An exposed β-strand poses a double problem for a binder, which must satisfy a row of backbone hydrogen-bonding groups while fitting the mixture of apolar, polar and charged side chains around them. Such a site was examined here on a nucleotidyl transferase of the AbiEii/AbiGii toxin family from Pirellulaceae. None of the binders was made or assayed, and all structures and binding effects were computed.

The target sequence was: MNSNFRDMLFMLADENADFMIVGAYALAFHGIPRATGDFDLFLRGTPENAERVWRALVKFKAPLNQITKQDLSYPRWGLTFGIEPSRIDLMTDISGVDFDAAWNNRIFTMIEERLFPVMGLVDLLANKRAAGRPKDVYDVMLLENKIKEANRKAD

The starting design, a minibinder of 69 residues, was: MEIFRFKGNEDEIEKLIEKLKEKYGEVDVTTEEEEEEGEPVKKIKIKVKNLIIKIVIKGDWFIILYIFQ

In silico complex, binder last:
Amino acid sequence: MNSNFRDMLFMLADENADFMIVGAYALAFHGIPRATGDFDLFLRGTPENAERVWRALVKFKAPLNQITKQDLSYPRWGLTFGIEPSRIDLMTDISGVDFDAAWNNRIFTMIEERLFPVMGLVDLLANKRAAGRPKDVYDVMLLENKIKEANRKAD
Amino acid sequence: MEIFRFKGNEDEIEKLIEKLKEKYGEVDVTTEEEEEEGEPVKKIKIKVKNLIIKIVIKGDWFIILYIFQ
């Protein structure tokens, strides 16, 4: 894992921000490996959580020129930053998924002896279906198969 | 909005502005250039309807924020 991605995770967790890992890294943690330079996080879009996220971004030393704490207090925002070829994406609104519903279905992954929340398979599938990009068609198939496997093992 | 997919270079910013104009018509763009610790910093603010986009390019770093008000 890229050290910037790990640092962002640790600083968000240290500030008790509500977030979960989504996108390609979430797929990888479910056993669906995808090559990516991006690290995608889904965050609760409340003013209280925005305060926690802001403190994490300050500790991370993100280049926050002209960006303010108040900007993050709106319910719907997205923040992308990084140095090529890697970037971190923070989003409070993603297609096809409600944060509270996904929060209730989250799983956990172990990274350097700490647990971090990851979006569940059903919600990842809903997100990929709603996004509807050509590259998402294959991910939908893999997620559908993964969910079928999980259901058979639970029976 | 597909802001998260472009590379954050100036060509991609121009493409973003053109896409917003095609979709919404009116787009307010403000660009400021400054220097911090000997490093050039470019700041771009785009306003269209209830969407605000703030872009910062500093050295090899970039940051893009979008807000729906």
């Amino acid at each position: 894992m890229n050290s910037n991605f790990r640092d962002m995770l640790f600083m968000l967790a240290d500030e008790n921000a509500d977030f979960m890992i989504v996108g390609a890294y979430a797929l990888a943690f479910h056993g669906i490996p995808r090559a990516t330079g991006d690290f995608d996080l889904f965050l609760r879009g409340t003013p209280e959580n925005a305060e926690r996220v802001w403190r994490a971004l300050v500790k991370f030393k993100a280049p926050l020129n002209q960006i303010t704490k108040q900007d993050l207090s709106y319910p719907r925002w997205g923040l992308t930053f990084g140095i090529e070829p890697s970037r971190i994406d923070l989003m409070t609104d993603i297609s096809g998924v409600d944060f509270d519903a996904a929060w209730n279905n989250r799983i956990f992954t172990m990274i350097e002896e700490r647990l971090f929340p990851v979006m569940g398979l059903v919600d990842l599938l809903a997100n990929k279906r709603a996004a509807g990009r050509p590259k998402d068609v294959y991910d939908v198939m893999l997620l559908e198969n993964k969910i079928k496997e999980a259901n058979r093992k639970a029976d | 909005m597909e802001i998260f997919r472009f590379k954050g270079n100036e060509d991609e910013i121009e493409k973003l502005i053109e896409k917003l104009k095609e979709k919404y018509g009116e787009v307010d763009v403000t660009t400021e250039e400054e220097e911090e610790e000997g490093e050039p910093v470019k700041k771009i603010k785009i306003k269209v309807k209830n969407l605000i986009i703030k872009i910062v390019i500093k050295g090899d770093w970039f940051i893009i924020l979008y807000i729906f008000q």

In the starting model, the binder's fourth strand paired with the target through backbone hydrogen bonds from F62, I64, Y66 and F68 to target G82, T80, G78 and R76, respectively. Its other strands met a target loop at N65 and Q66. Each trial was compared with the baseline, the best design up to that point.

The first trial, K43H, replaced a lysine in the binder's second strand that rested against target Q66. The predicted outcome for engagement of the target was essentially no change, and the substitution was not kept. Histidine touched both N65 and Q66, and binder E32 gained a hydrogen bond to Q66, perhaps offsetting those lost from the backbone of binder I44 and I55.

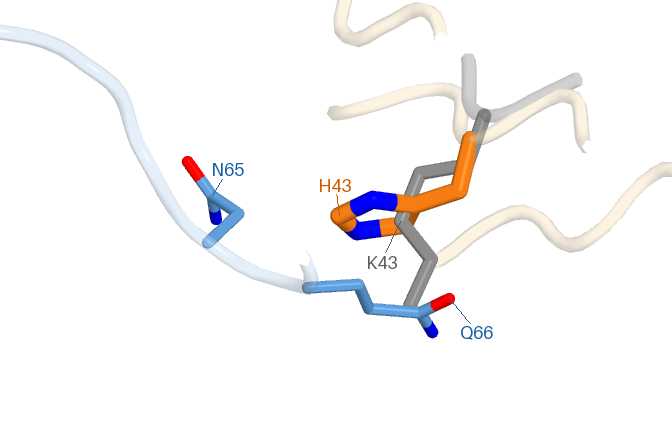
K43H is shown with the old side chain in gray, the new one in orange, and target N65 and Q66 in blue. Each close-up shows one of several predicted models, with close polar atoms joined by dashes; the discussion ignores those that don't recur across predictions.

E34S shortened a first-strand glutamate that only grazed target N65. With serine in the sequence, computed affinity was about the same, so the baseline stood. Serine made no persistent contact, suggesting that the glutamate had contributed little.

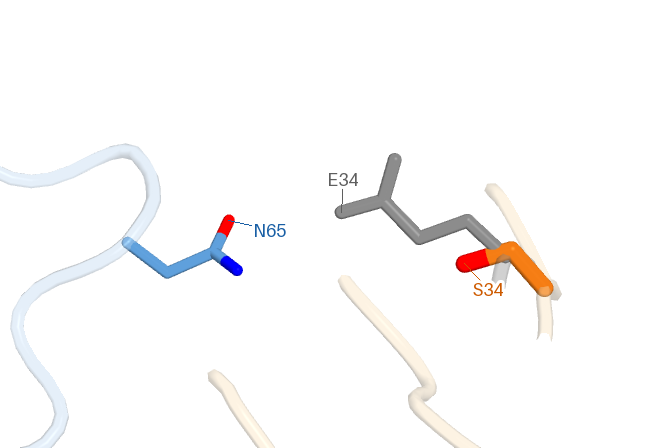
E34S is shown beside target N65.

W61Q exchanged a fourth-strand tryptophan that lay against target P63, G82 and I83. This variant was predicted to bind more tightly and became the baseline. Glutamine retained only the I83 contact, but binder R5, K43 and L65 gained contacts with target R87, N65 and L72, respectively. Removing the bulky indole may have let the rest of the binder settle more closely.

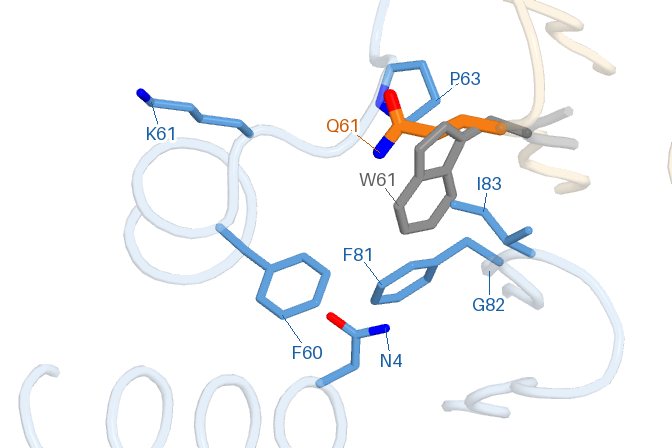
W61Q is shown among target residues including P63, F81, G82 and I83.

I63T and Q69F were then introduced together. Binder I63, in the fourth strand, touched an apolar patch formed by target P63, I67, L79 and F81, while the terminal Q69 lay against target Y74 and hydrogen-bonded to it. The pair gave parity in predicted affinity and was set aside. Threonine touched only F81, and phenylalanine met Y74 without the hydrogen bond. A new salt bridge from binder R5 to target D40 may have compensated.

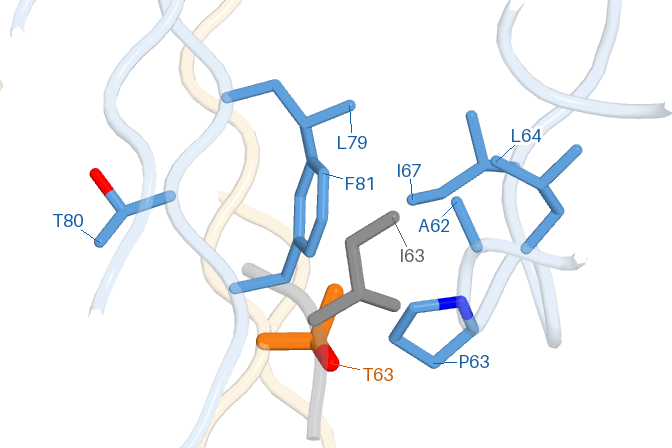
I63T is shown with its target neighbours, including P63, I67, L79 and F81.

I55T altered a third-strand residue whose backbone hydrogen-bonded to target Q66. Relative to the baseline, the modelled interaction was neither stronger nor weaker, and isoleucine was retained. Threonine made the same bond, as was reasonable for a contact that did not involve the side chain.

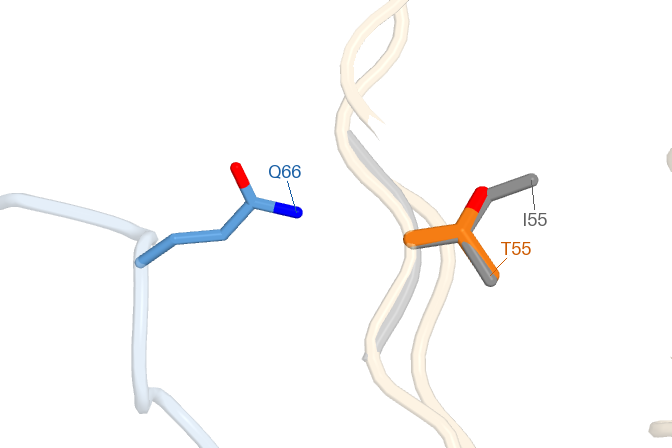
I55T is shown next to target Q66.

I63A and I64L changed adjacent residues of the fourth strand. Binder I63 contacted target P63, I67, L79 and F81, whereas I64 leaned on target T80 and paired with its backbone. Predicted affinity improved, and both substitutions joined W61Q in the baseline. Alanine touched only P63, and leucine kept the backbone pairing but not the side-chain packing. The thinner contacts did not explain the gain. A small residue at position 63 may have eased the approach of the strands, but neither substitution was tried alone.

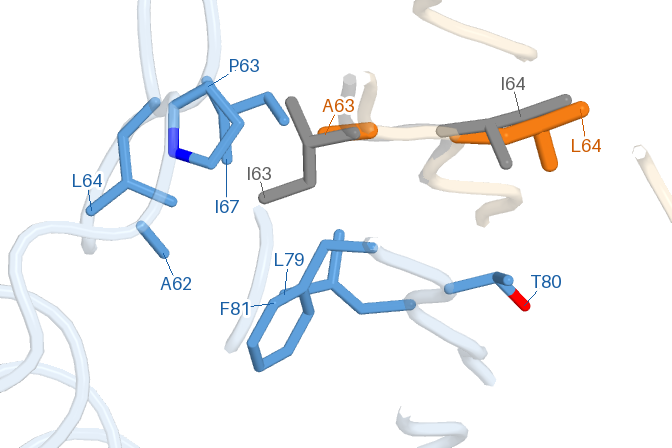
I63A and I64L are shown against target residues including P63, I67, L79, T80 and F81.

The next trial combined K43N with I67R. Binder K43 touched target N65 and Q66, and binder I67, in the fourth strand, touched target D71 and Y74. The computed outcome was no appreciable change in engagement, and neither was kept. Arginine formed a salt bridge with D71, hydrogen-bonded to Y74 and reached target W77. These gains were possibly cancelled because asparagine no longer met N65 and binder Q69 lost its own bond to Y74.

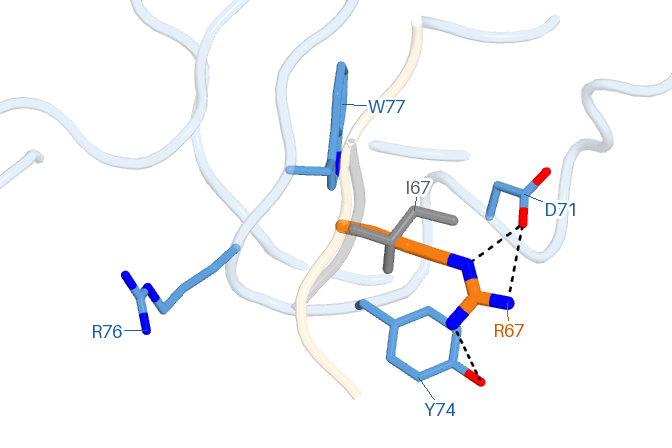
I67R is shown with target D71, Y74, R76 and W77.

R5M and K54E replaced two basic residues. Binder R5, in the N-terminal loop, formed salt bridges with target D38 and D89, while lying against R87 and near K135, both of like charge. Binder K54, in the third strand, lay along target Q66, I67 and D71, with a hydrogen bond to the Q66 backbone and a salt bridge to D71. With both substitutions present, predicted affinity was far lower, and they were discarded. Methionine merely brushed R87, glutamate placed a negative charge beside D71, and the backbone bonds from binder I44 and I55 to Q66 disappeared. Lost salt bridges and added repulsion were the likely causes, although the share of each substitution was unresolved.

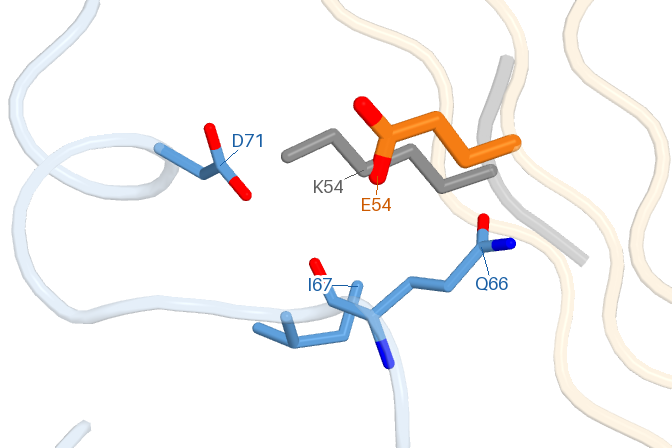
K54E is shown facing target Q66, I67 and D71.

K54Q was paired with F62R. The lysine made the contacts just described, and binder F62 rested on target T80, F81, G82 and R87 while pairing with the G82 backbone. The variant was modelled to bind much more loosely and was rejected. Glutamine touched only Q66, and arginine made backbone bonds to G82 and R87 without reproducing the packing of the ring. Binder R5 also lost its bridge to target D38. Removal of the D71 salt bridge, the aromatic packing or both probably accounted for the loss.

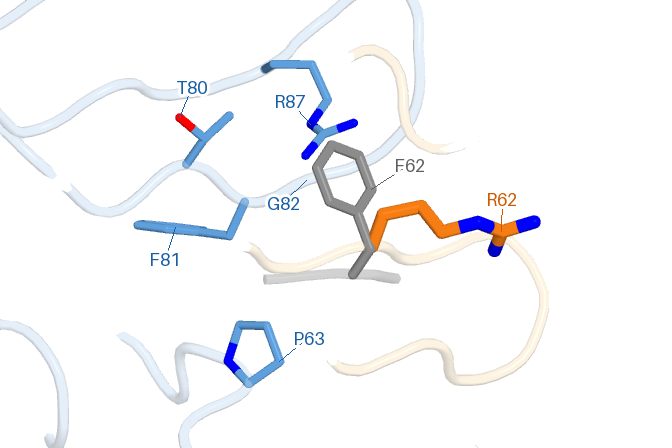
F62R is shown with target P63, T80, F81, G82 and R87.

M1R and K43N changed the binder's first residue, which scarcely reached target R76, and the lysine lying on target N65 and Q66. Predicted affinity came out level, leaving the baseline in place. Arginine only skimmed target D93 and S95, and asparagine retained Q66. The backbone bonds from binder I44 and I55 to Q66 were again lost, which suggested that they were dispensable.

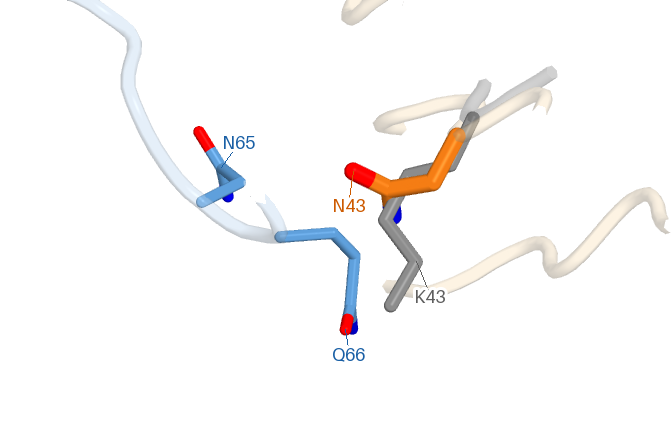
K43N is shown beside target N65 and Q66.

I3P put proline into the N-terminal loop, where isoleucine had contacted target M91. The substitution made the computed interaction neither stronger nor weaker and was not carried forward. Proline hardly touched M91, so this peripheral apolar contact appeared to matter little.

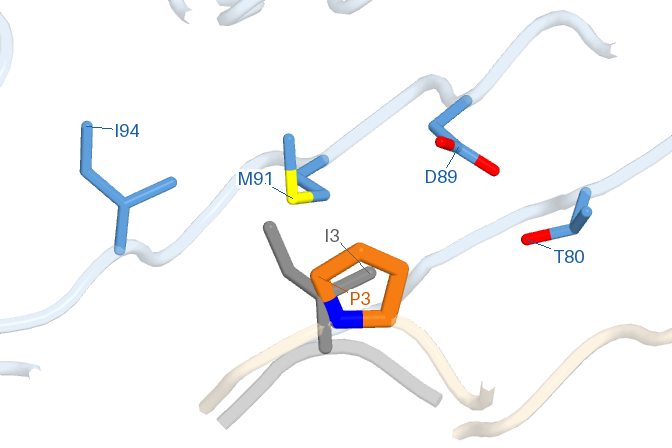
I3P is shown with target T80, D89, M91 and I94.

I67V trimmed the binder isoleucine that sat against target D71 and Y74. Expected affinity was essentially unaltered, and the baseline was retained. Valine contacted target Y74 and W77, while binder Q69 lost its hydrogen bond to Y74. Taken with the earlier arginine variant, this suggested a position tolerant of quite different side chains.

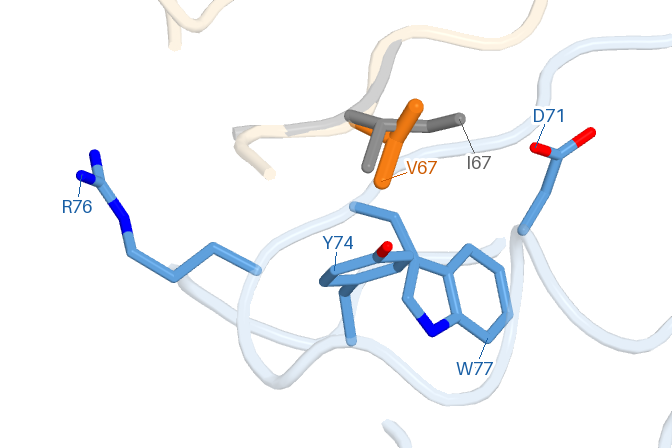
I67V is shown among target D71, Y74, R76 and W77.

M1R and D60K placed positive charges at two binder loop positions that had only marginal contact with target R76 and G82, respectively. The predicted result was no real change in engagement, and the pair was dropped. Arginine found no lasting partner and lysine remained at the fringe of G82, so both charges probably faced mostly solvent.

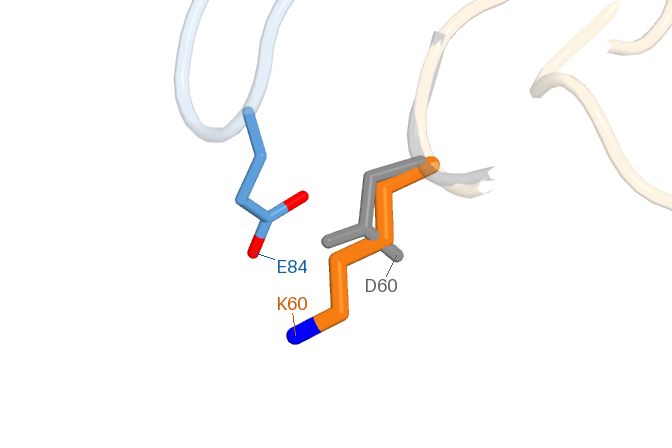
D60K is shown with target E84.

E33D, at a first-strand position without stable target contact, accompanied K43N at the lysine touching target N65 and Q66. Once both were in the sequence, modelled affinity stayed about the same, and neither was adopted. Aspartate likewise found no partner. Asparagine lay against Q66 and hydrogen-bonded to its backbone, perhaps making up for the bonds lost from binder I44 and I55.

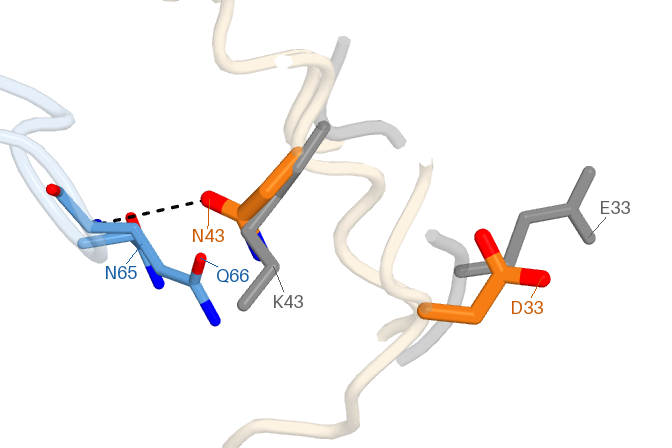
K43N and E33D are shown with target N65 and Q66.

K43N was also combined with Q69E, altering the same lysine and the glutamine hydrogen-bonded to target Y74. The variant was expected to bind much as before and did not displace the baseline. Asparagine kept contact with target Q66, and glutamate stayed against Y74 without the hydrogen bond. That bond, at the end of the chain, seemed to be worth little.

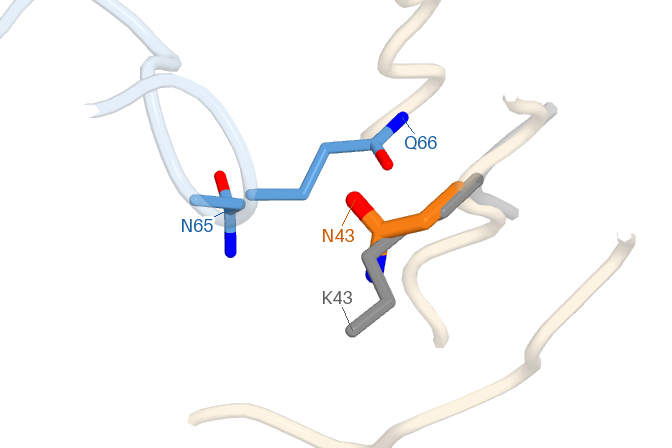
K43N is shown near target N65 and Q66.

M1D and A63Y replaced the methionine that grazed target R76 and the alanine that touched target P63. The pair brought a loss of predicted affinity and was rejected. Aspartate made no steady contact, whereas tyrosine reached target P63, I67, L79 and F81 and hydrogen-bonded to the Q66 backbone. However, binder V41 and V56 lost contact with target N65, as did binder K54 with target I67. The large ring may have wedged the neighbouring strands away, although an effect of the aspartate could not be excluded.

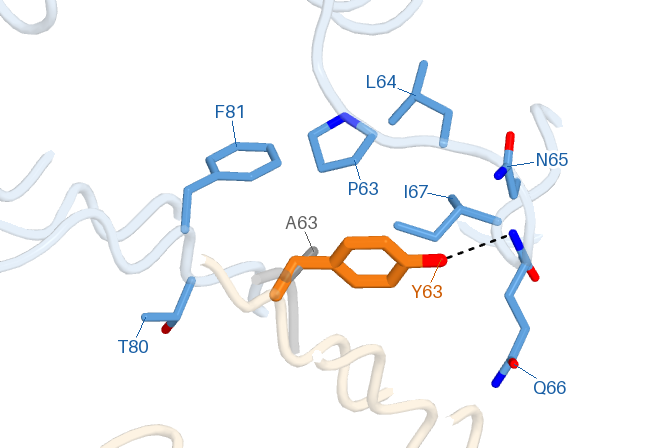
A63Y is shown among target residues including P63, N65, Q66, I67 and F81.

F62L and L64A reduced two fourth-strand side chains. Binder F62 covered target T80, F81, G82 and R87, and the two residues paired with the backbones of G82 and T80, respectively. Relative to the baseline, the predicted interaction was far weaker, and the substitutions were discarded. Leucine held only to R87, and alanine scarcely met T80 and F81. The binder shifted so that its A63 and L65 now paired with G82 and T80, a slip of one residue. One or both of the replaced side chains had probably helped to fix the strand register.

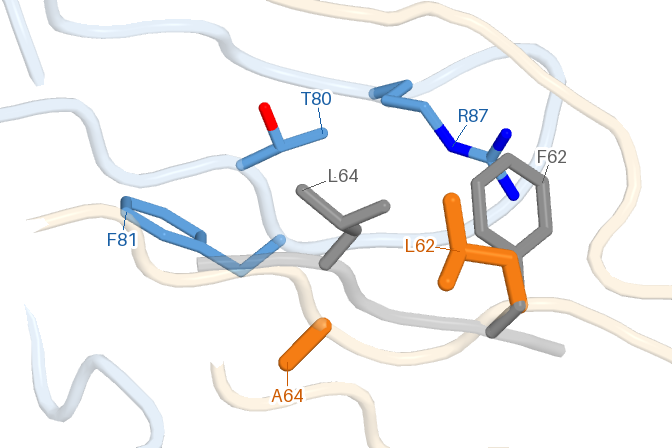
F62L and L64A are shown with target T80, F81 and R87, with the old binder superposed on the new pose.

The best design overall carried W61Q, I63A and I64L, and was predicted to bind far better than the starting design, with a confidently modelled interface.

Its sequence was: MEIFRFKGNEDEIEKLIEKLKEKYGEVDVTTEEEEEEGEPVKKIKIKVKNLIIKIVIKGDQFALLYIFQ

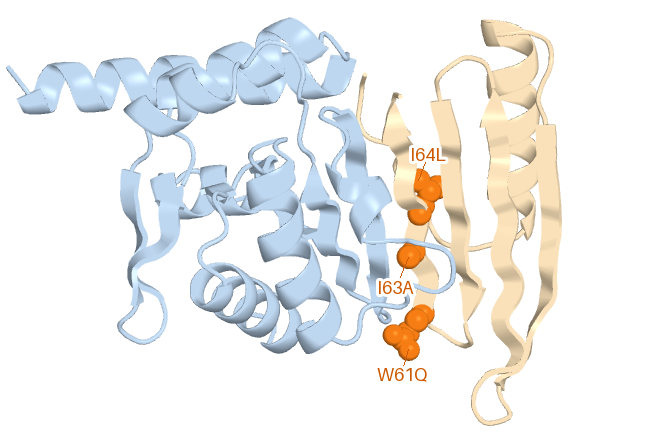
The final complex is shown with the target in pale blue, the binder in pale orange, and the side chains changed by W61Q, I63A and I64L as orange spheres.

Taken together, the predictions favored a binder strand paired in register with target R76 to G82 through positions 62, 64, 66 and 68, with apolar L65 lying against target I67, W77 and L79. Along this strand they favored glutamine over tryptophan at 61, phenylalanine at 62, and alanine at 63 together with leucine at 64. On either side, the preferred designs kept positive charges facing target carboxylates, with binder K54 at D71 and binder R5 at D38 and D89. Except at position 61, these preferences were inferred from paired substitutions.

Binder positions 1, 3, 33, 34, 43, 55, 60, 67 and 69 accepted changes with no predicted benefit. The combinations to avoid were those that removed or reversed the charges at 5 and 54, gave up the aromatic ring at 62, or put a bulky ring at 63. At this site, the models appeared to reward a well-seated strand with complementary flanking charges more than additional contacts from larger side chains.